# Shaping a nanobody against a winged helix-turn-helix regulator

The starting design is a 119-residue nanobody set against a largely helical face of its target, a winged helix-turn-helix transcriptional regulator from Corynebacterium. All structures and binding outcomes here are computer predictions, not measurements.

Target: MKAFVDPDLSGGIITPSALTQGQLNSGSATRSFTAQNLLKEIADRWVVLILMSVADGGKRYGEIQAMVEGISQKVLSQRLATLTRLGMLTRTSHPETPPRVVYALTEMGESAVPSARALMNWVEEQAAQ

Starting nanobody: QVQLQESGGGLVQAGGSLRLSCAASGTKVFLYDMGWYRQAPGKQREWVAGIAYNGKTNYADFVKGRFTISRDNAKNTVFLQMNSLKPEDTAVYYCNREPTEYGTYPGPWGKGTQVTVSS

Computed backbone of the complex, before any changes:
Amino acid sequence: MKAFVDPDLSGGIITPSALTQGQLNSGSATRSFTAQNLLKEIADRWVVLILMSVADGGKRYGEIQAMVEGISQKVLSQRLATLTRLGMLTRTSHPETPPRVVYALTEMGESAVPSARALMNWVEEQAAQ
Amino acid sequence: QVQLQESGGGLVQAGGSLRLSCAASGTKVFLYDMGWYRQAPGKQREWVAGIAYNGKTNYADFVKGRFTISRDNAKNTVFLQMNSLKPEDTAVYYCNREPTEYGTYPGPWGKGTQVTVSS
């Protein structure tokens, strides 16, 4: 039985609610993490693939899952939640039936893409030799 | 291993249209800058169009306004829509990853797909 919650259906209910005020929306001033903690949270092939999957524009959950072959619903949901909490993605719920939820890069997330891309490309090129 | 399979070529009259496809396996096209290239008999392979990882497109001057590069990342496929074809567009068309600054190979070339434009 698949009991994993589809984030597309959770419509706008949970952000870190204490951090939704206007000044908290100014971005980097609200972030609280060390380099070690950030690295621990994002050092994983799925994070790299997810960031790359939205590099050309925001995507819905199912679109990301289709692009990142082999990722389970559980892992994708966990990684999207982590990246949203860290401020690397936005999660925007558009009022439709059912709600259309889109994940997109923040400025922080965009700044990470060149490094993630370089690492992935280098790794793939080493494996091809 | 990376494999690229081009298709959609054929014989067409001048002024006609073709849509080329490049199906990739062994890699994901959204991770790279992808390009279309062509090679006419007796000439060097030349770049035609590119689509960057972030979706930005660019084109060689000799095709601007006539060709459109696109991709479907879920299908792992890159496309080249060719309109207003001219006899000088006759060539074998290839797709590949565009070169990277860290000096590794773009990857193996596919067989290409022949485009022949009759006057």

Residues are numbered sequentially along each chain, not by an antibody scheme. Changes are always in the binder.

In CDR1, F30 and L31 cover a mostly hydrophobic patch formed by target L49, M52, S53, M67 and M120. Binder Y53, in CDR2, lies alongside, while CDR3 reaches target N121, W122 and E125. Salt bridges join binder K28, D33 and R71 to target E69, R117 and D56, respectively. This design is the first running best.

## Variant 1: R97Y and Y102Q

In CDR3, R97 has no steady target contact, while Y102 rests against target N121 and W122 and hydrogen-bonds to the W122 backbone. Is this variant predicted to retain less affinity than the running best?

Result: Yes, it retains less. No reliable pose emerges, and either change could be responsible.

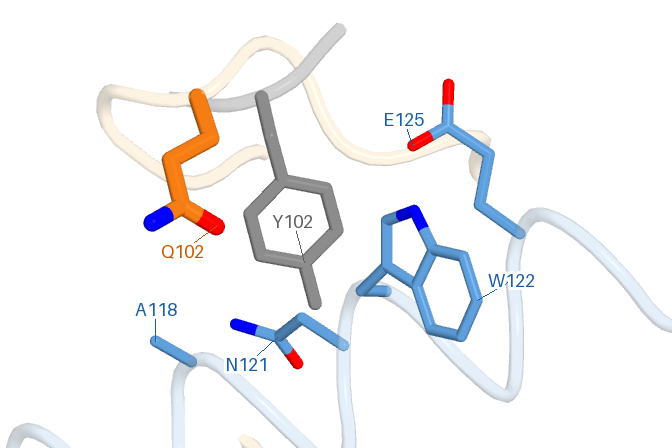
Y102Q near target A118, N121, W122 and E125, with the old side chain gray, the new one orange and target residues blue. The close-ups each come from a single predicted structure, whose polar contacts are dashed; the text follows the consensus of the predictions, so the two can differ.

## Variant 2: Y32W and G103A

Y32 in CDR1 contacts target N121 and hydrogen-bonds to E124; G103 in CDR3 has no steady partner. Do these changes compromise predicted binding?

Result: No, they improve it, and both carry forward. W32 keeps the tyrosine's contacts, A103 meets target N121 and E125, and binder Y105 gains a backbone hydrogen bond to target E125. The larger ring, the added methyl or both may improve the fit.

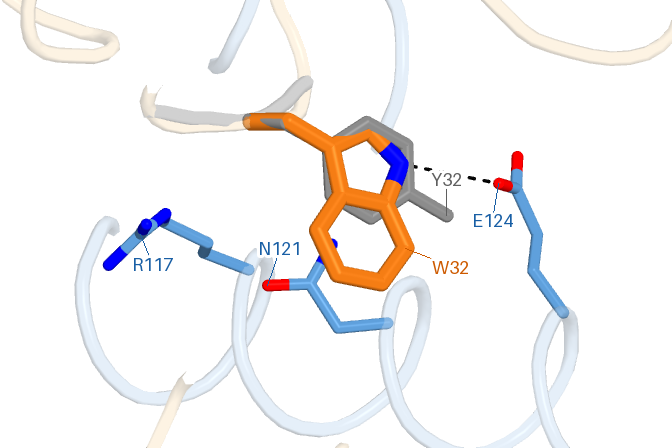
Y32W beside target R117, N121 and E124.

## Variant 3: K28R, F30I and A103V

K28 pairs with target E69, F30 covers target M52, S53 and M67, and A103 meets target N121 and E125. Is this trio predicted to be deleterious to binding?

Result: Yes, severely, and the binder cannot be placed with confidence. Branched side chains may fit poorly where a flat ring and a methyl sat, but no change is tested alone.

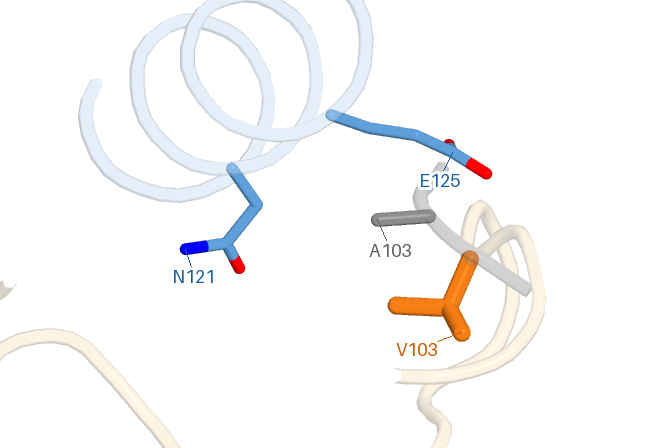
A103V laid onto the earlier pose, near target N121 and E125.

## Variant 4: T27I

T27 in CDR1 hydrogen-bonds to target E124. Does isoleucine weaken or strengthen predicted binding?

Result: It strengthens it, giving a new running best. I27 and L31 now lie against target E124, while K28 leaves target E69, meets L49 and hydrogen-bonds to E124 through its backbone. W32 loses its packing with target E124, and Y53 with M52. The loop seems to resettle favorably, with its backbone replacing the lost hydrogen bond.

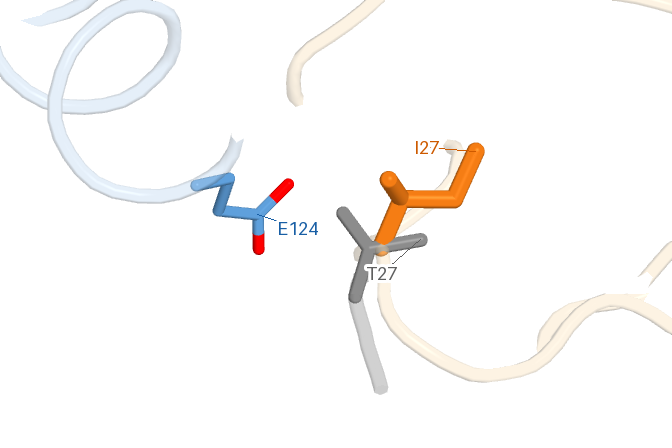
T27I beside target E124.

## Variant 5: G55V and Y102R

G55 in CDR2 grazes target D56, and Y102 now rests against target A118. Should this variant be considered a downgrade in predicted binding?

Result: Yes, a large one, with no dependable pose. Valine may strain a turn that suits glycine, or arginine may sit poorly by the small, nonpolar target A118.

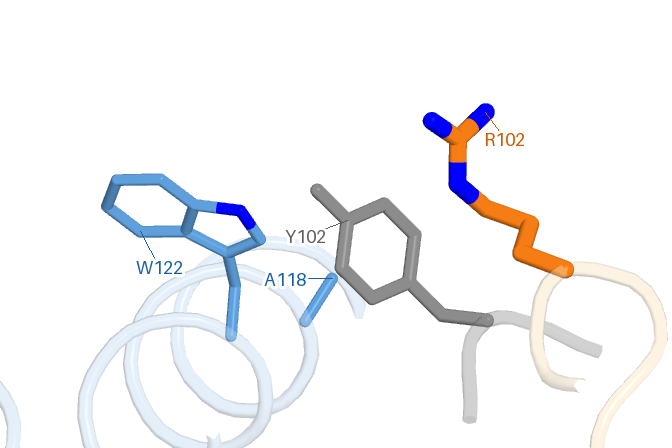
Y102R near target A118 and W122.

## Variant 6: K28R, L31M and T100S

K28 contacts target L49 and holds E124 by a salt bridge and a backbone hydrogen bond. L31 touches target M52, M120 and E124, while T100 in CDR3 brushes target R117 and N121. What happens to predicted binding with these changes?

Result: It decreases. R28 keeps the salt bridge but loses the backbone bond, M31 trades target E124 for L49, and S100 makes no steady contact. A looser hold on target E124 may explain the decline.

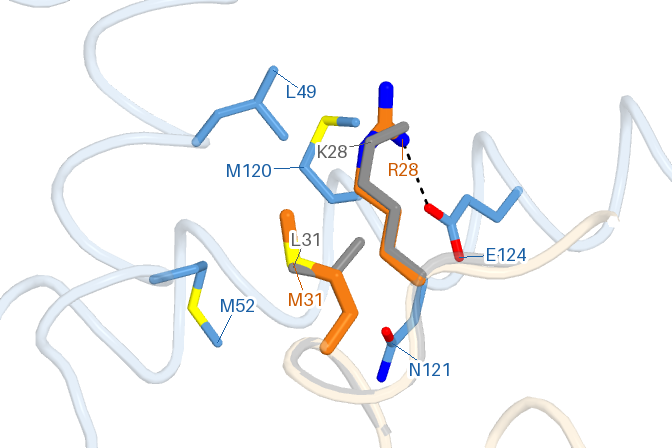
L31M and K28R among target L49, M52, M120, N121 and E124.

## Variant 7: I27Y and D33Y

I27 lies against target E124, and D33 forms a salt bridge with target R117. Is this variant predicted to retain less affinity?

Result: Yes, far less. The pose shifts, Y27 only skims target E124, and Y33 meets target L9. Losing the charge pair is a plausible cause, though the bulkier residue at 27 may contribute.

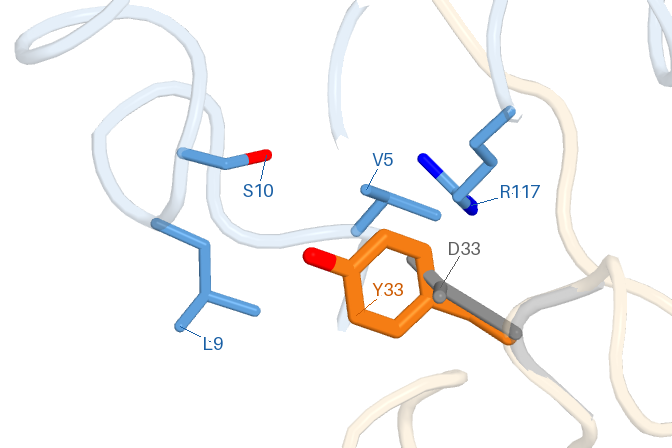
D33Y with target V5, L9, S10 and R117, the old binder laid onto the new pose.

## Variant 8: Y105G

Y105 in CDR3 has no steady target contact in the running best. Does glycine compromise predicted binding?

Result: No, it roughly matches the running best, which stays in place. G105 makes no steady contact either, so the ring appears dispensable.

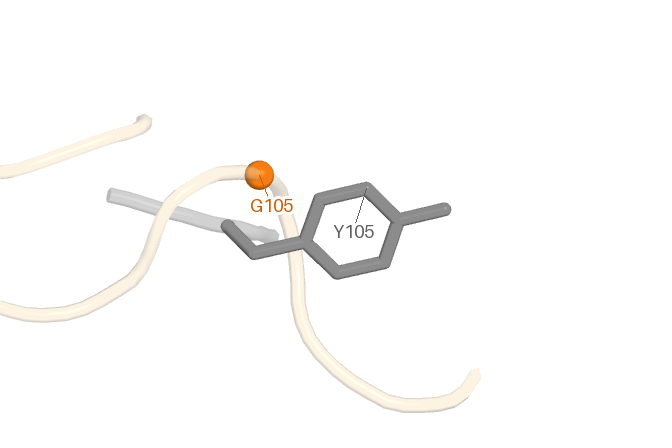
Y105G, with no target residue close enough to draw.

## Variant 9: F30M, Y53R and T100I

F30 covers target M52, S53 and M67, Y53 lies across target A55, V113 and R117, and T100 sits at the interface's edge. Are these changes predicted to be deleterious?

Result: Yes, strongly, and the pose becomes uncertain. Two aromatic rings go at once, and arginine at 53 might also be repelled by target R117.

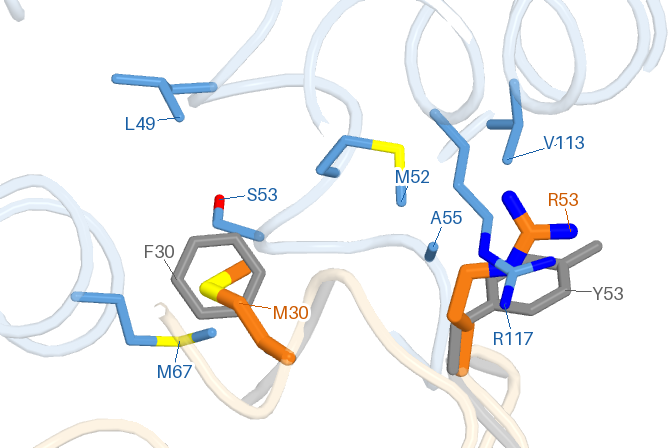
Y53R and F30M laid onto the earlier pose, among target L49, M52, S53, A55, M67, V113 and R117.

## Variant 10: F30N and Y102F

F30 occupies the methionine-rich patch, and Y102 touches target A118. Do these changes weaken or strengthen predicted binding?

Result: They weaken it greatly, leaving no trustworthy placement. A small polar amide among methionines is the likelier problem, although the lost hydroxyl at 102 could matter too.

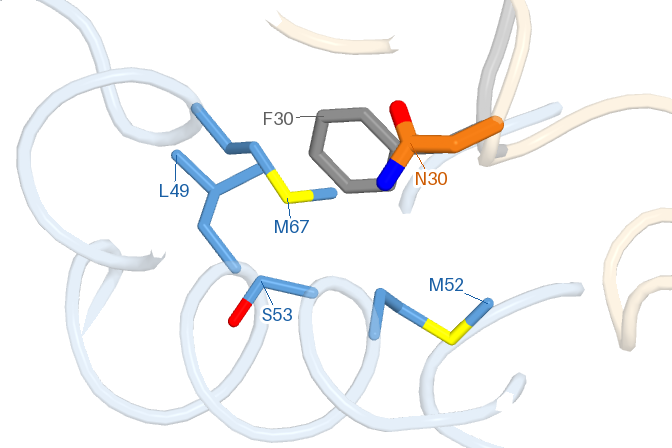
F30N laid onto the earlier pose, near target L49, M52, S53 and M67.

## Variant 11: R97Y

R97 now makes slight contact with target E125. Should tyrosine here be considered a predicted downgrade?

Result: Yes, a major one, without a credible pose. So light a contact hardly explains this; arginine may offer longer-range attraction to the glutamate or support CDR3's shape. This change could also account for variant 1.

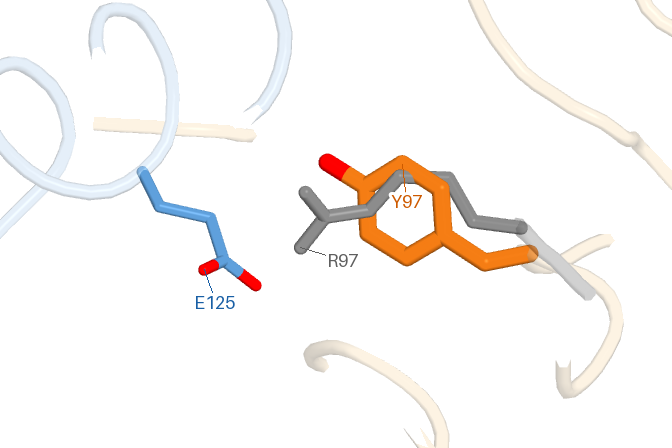
R97Y laid onto the earlier pose, near target E125.

## Variant 12: Y53E and N54K

Y53 spans target A55, V113 and R117, while its neighbor N54 brushes target A55 and D56. What happens to predicted binding with these two charges?

Result: It drops sharply, and no convincing complex forms. Although opposite charges lie nearby on the target, this spot may need the ring's broad surface more than a charge.

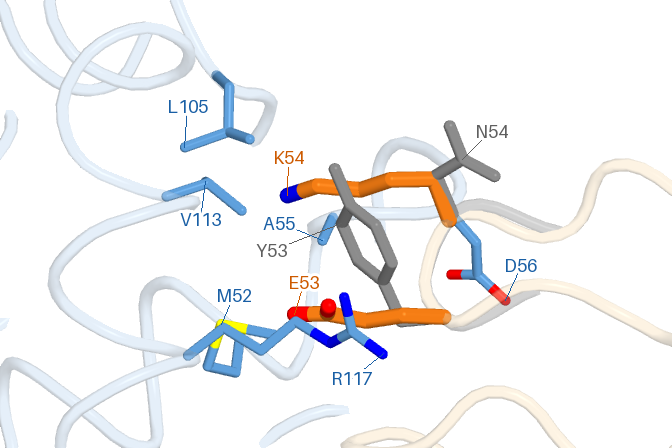
Y53E and N54K laid onto the earlier pose, among target M52, A55, D56, L105, V113 and R117.

## Variant 13: G26D, L31N and D33E

G26 has no steady partner, L31 contacts target M52, M120 and E124, and D33 pairs with target R117. Is this variant predicted to retain less affinity?

Result: Yes, much less, with no reliable pose. Asparagine may suit the methionines poorly, and the longer acid at 33 may misalign the salt bridge; the effects cannot be separated.

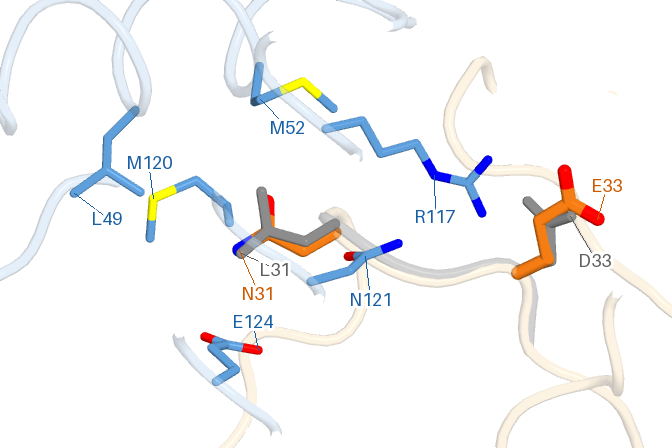
L31N and D33E laid onto the earlier pose, among target L49, M52, R117, M120, N121 and E124.

## Variant 14: Y102Q, Y105G and P106F

In CDR3, Y102 touches target A118, while Y105 and P106 have no steady target contact. Do these changes compromise predicted binding?

Result: No, they improve it greatly, and all three carry forward. Q102 reaches target A118, N121 and W122, and A103 takes over from W32 against target E125. G105 and F106 make no steady contact. Glutamine may fit this partly polar spot better, or its neighbors may reshape the loop, since Y105G alone was about neutral.

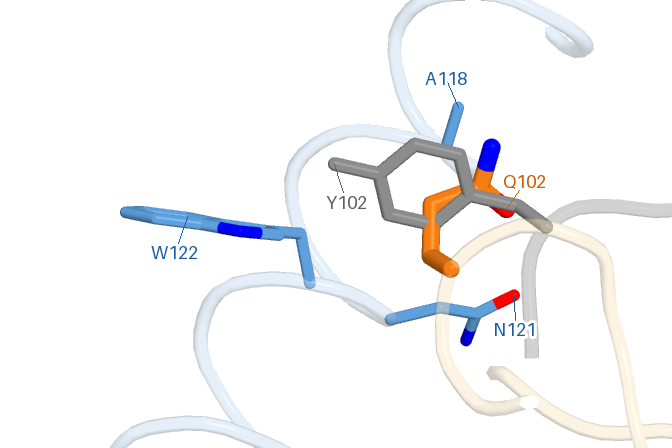
Y102Q beside target A118, N121 and W122.

## Variant 15: N54D and A103V

N54 lightly touches target A55 and D56, and A103 sits against target E125. Is this pair predicted to be deleterious?

Result: Yes, markedly, and the placement becomes unreliable. Aspartate could repel target D56, while valine, also present in variant 3, may crowd the helix.

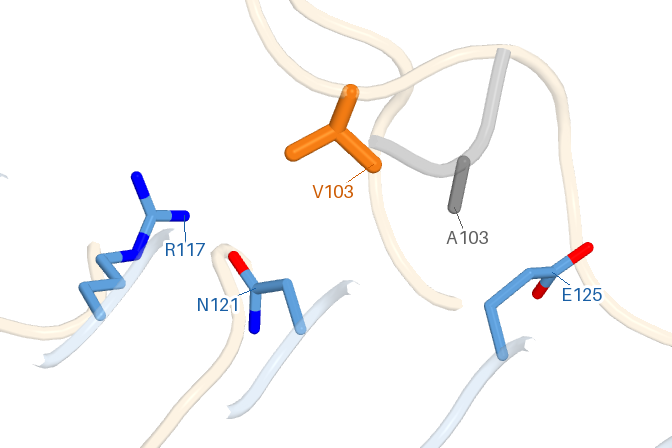
A103V laid onto the earlier pose, near target R117, N121 and E125.

## Variant 16: W32T

W32 rests against target N121 and hydrogen-bonds to E124. Does threonine weaken or strengthen predicted binding?

Result: It weakens it greatly, and no clear pose remains. Tyrosine and tryptophan both offer a broad ring and a far-reaching hydrogen-bond donor; threonine is probably too short.

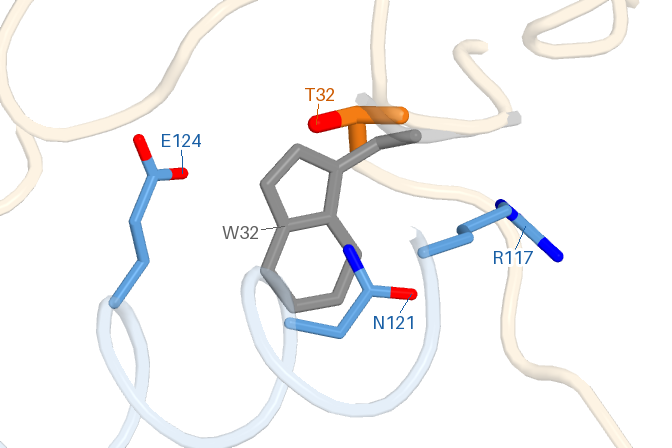
W32T laid onto the earlier pose, near target R117, N121 and E124.

## Variant 17: F30W, N54F and R97Y

F30 covers target M52, S53 and M67, N54 grazes target A55 and D56, and R97 now forms a salt bridge with target E125. Should this variant be considered a predicted downgrade?

Result: Yes, a steep one. W30 and F54 keep their predecessors' contacts, but the salt bridge disappears, the pose shifts, and Q102 leaves target A118 and N121. R97Y is the main suspect, given variant 11.

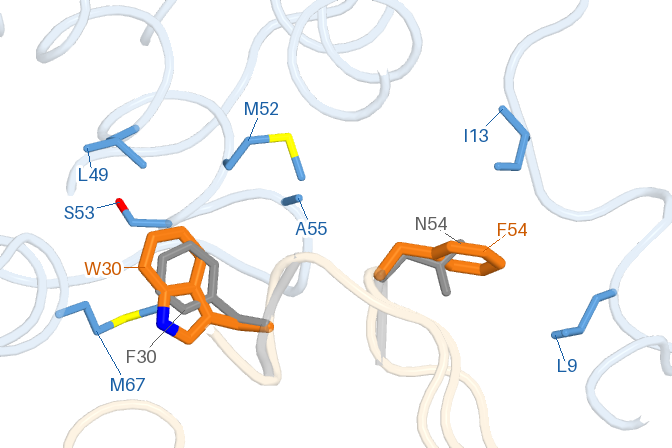
F30W and N54F with target L9, I13, L49, M52, S53, A55 and M67, the old binder laid onto the new pose.

## Variant 18: K28L, Y53R and N54Q

K28 contacts target L49 and hydrogen-bonds to E124 through its backbone. Y53 spans target A55, V113 and R117, with N54 at the rim. What happens to predicted binding with these changes?

Result: It falls steeply, and the model settles on no dependable pose. Losing the ring at 53 may again be costly, though that change is never tested alone.

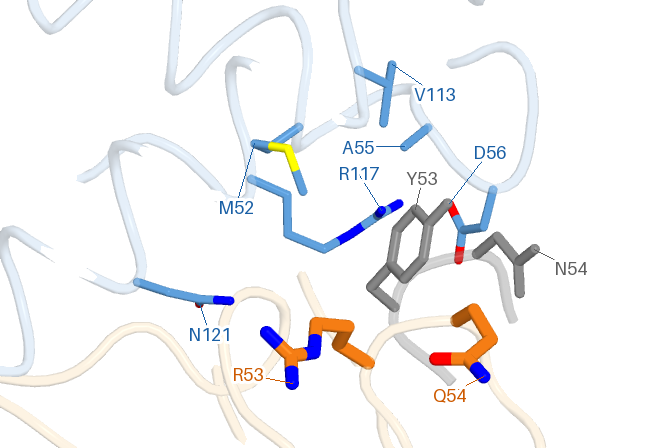
Y53R and N54Q near target M52, A55, D56, V113, R117 and N121.

## What this target wants

Variant 14 is the overall best, with a confidently modelled interface and far better predicted binding than the start. It carries T27I, Y32W, Y102Q, G103A, Y105G and P106F.

Final nanobody: QVQLQESGGGLVQAGGSLRLSCAASGIKVFLWDMGWYRQAPGKQREWVAGIAYNGKTNYADFVKGRFTISRDNAKNTVFLQMNSLKPEDTAVYYCNREPTEQATGFGPWGKGTQVTVSS

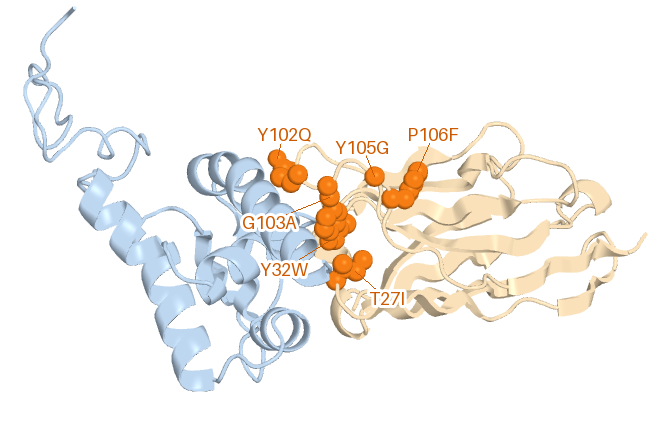
The final complex, target pale blue and binder pale orange, with side chains that differ from the start as orange spheres.

The predictions favor a hydrophobic core, with binder F30 and L31 over the target's methionines and Y53 across target A55, V113 and R117. Around it, they favor retaining three salt bridges: binder D33, R71 and R97 to target R117, D56 and E125, respectively.

Along the target helix bearing N121 and E124, they favor isoleucine over threonine at binder position 27, lysine at 28, and a large hydrogen-bonding aromatic at 32. In CDR3, they favor a small alanine at 103 and glutamine at 102, the latter together with G105 and F106.

The clearest changes to avoid are threonine at 32 and tyrosine at 97, each predicted to be damaging alone. With less certainty, because they came in combinations, the predictions also disfavor polar residues at 30 or 31, charges at 53, replacing D33, and valine at 103.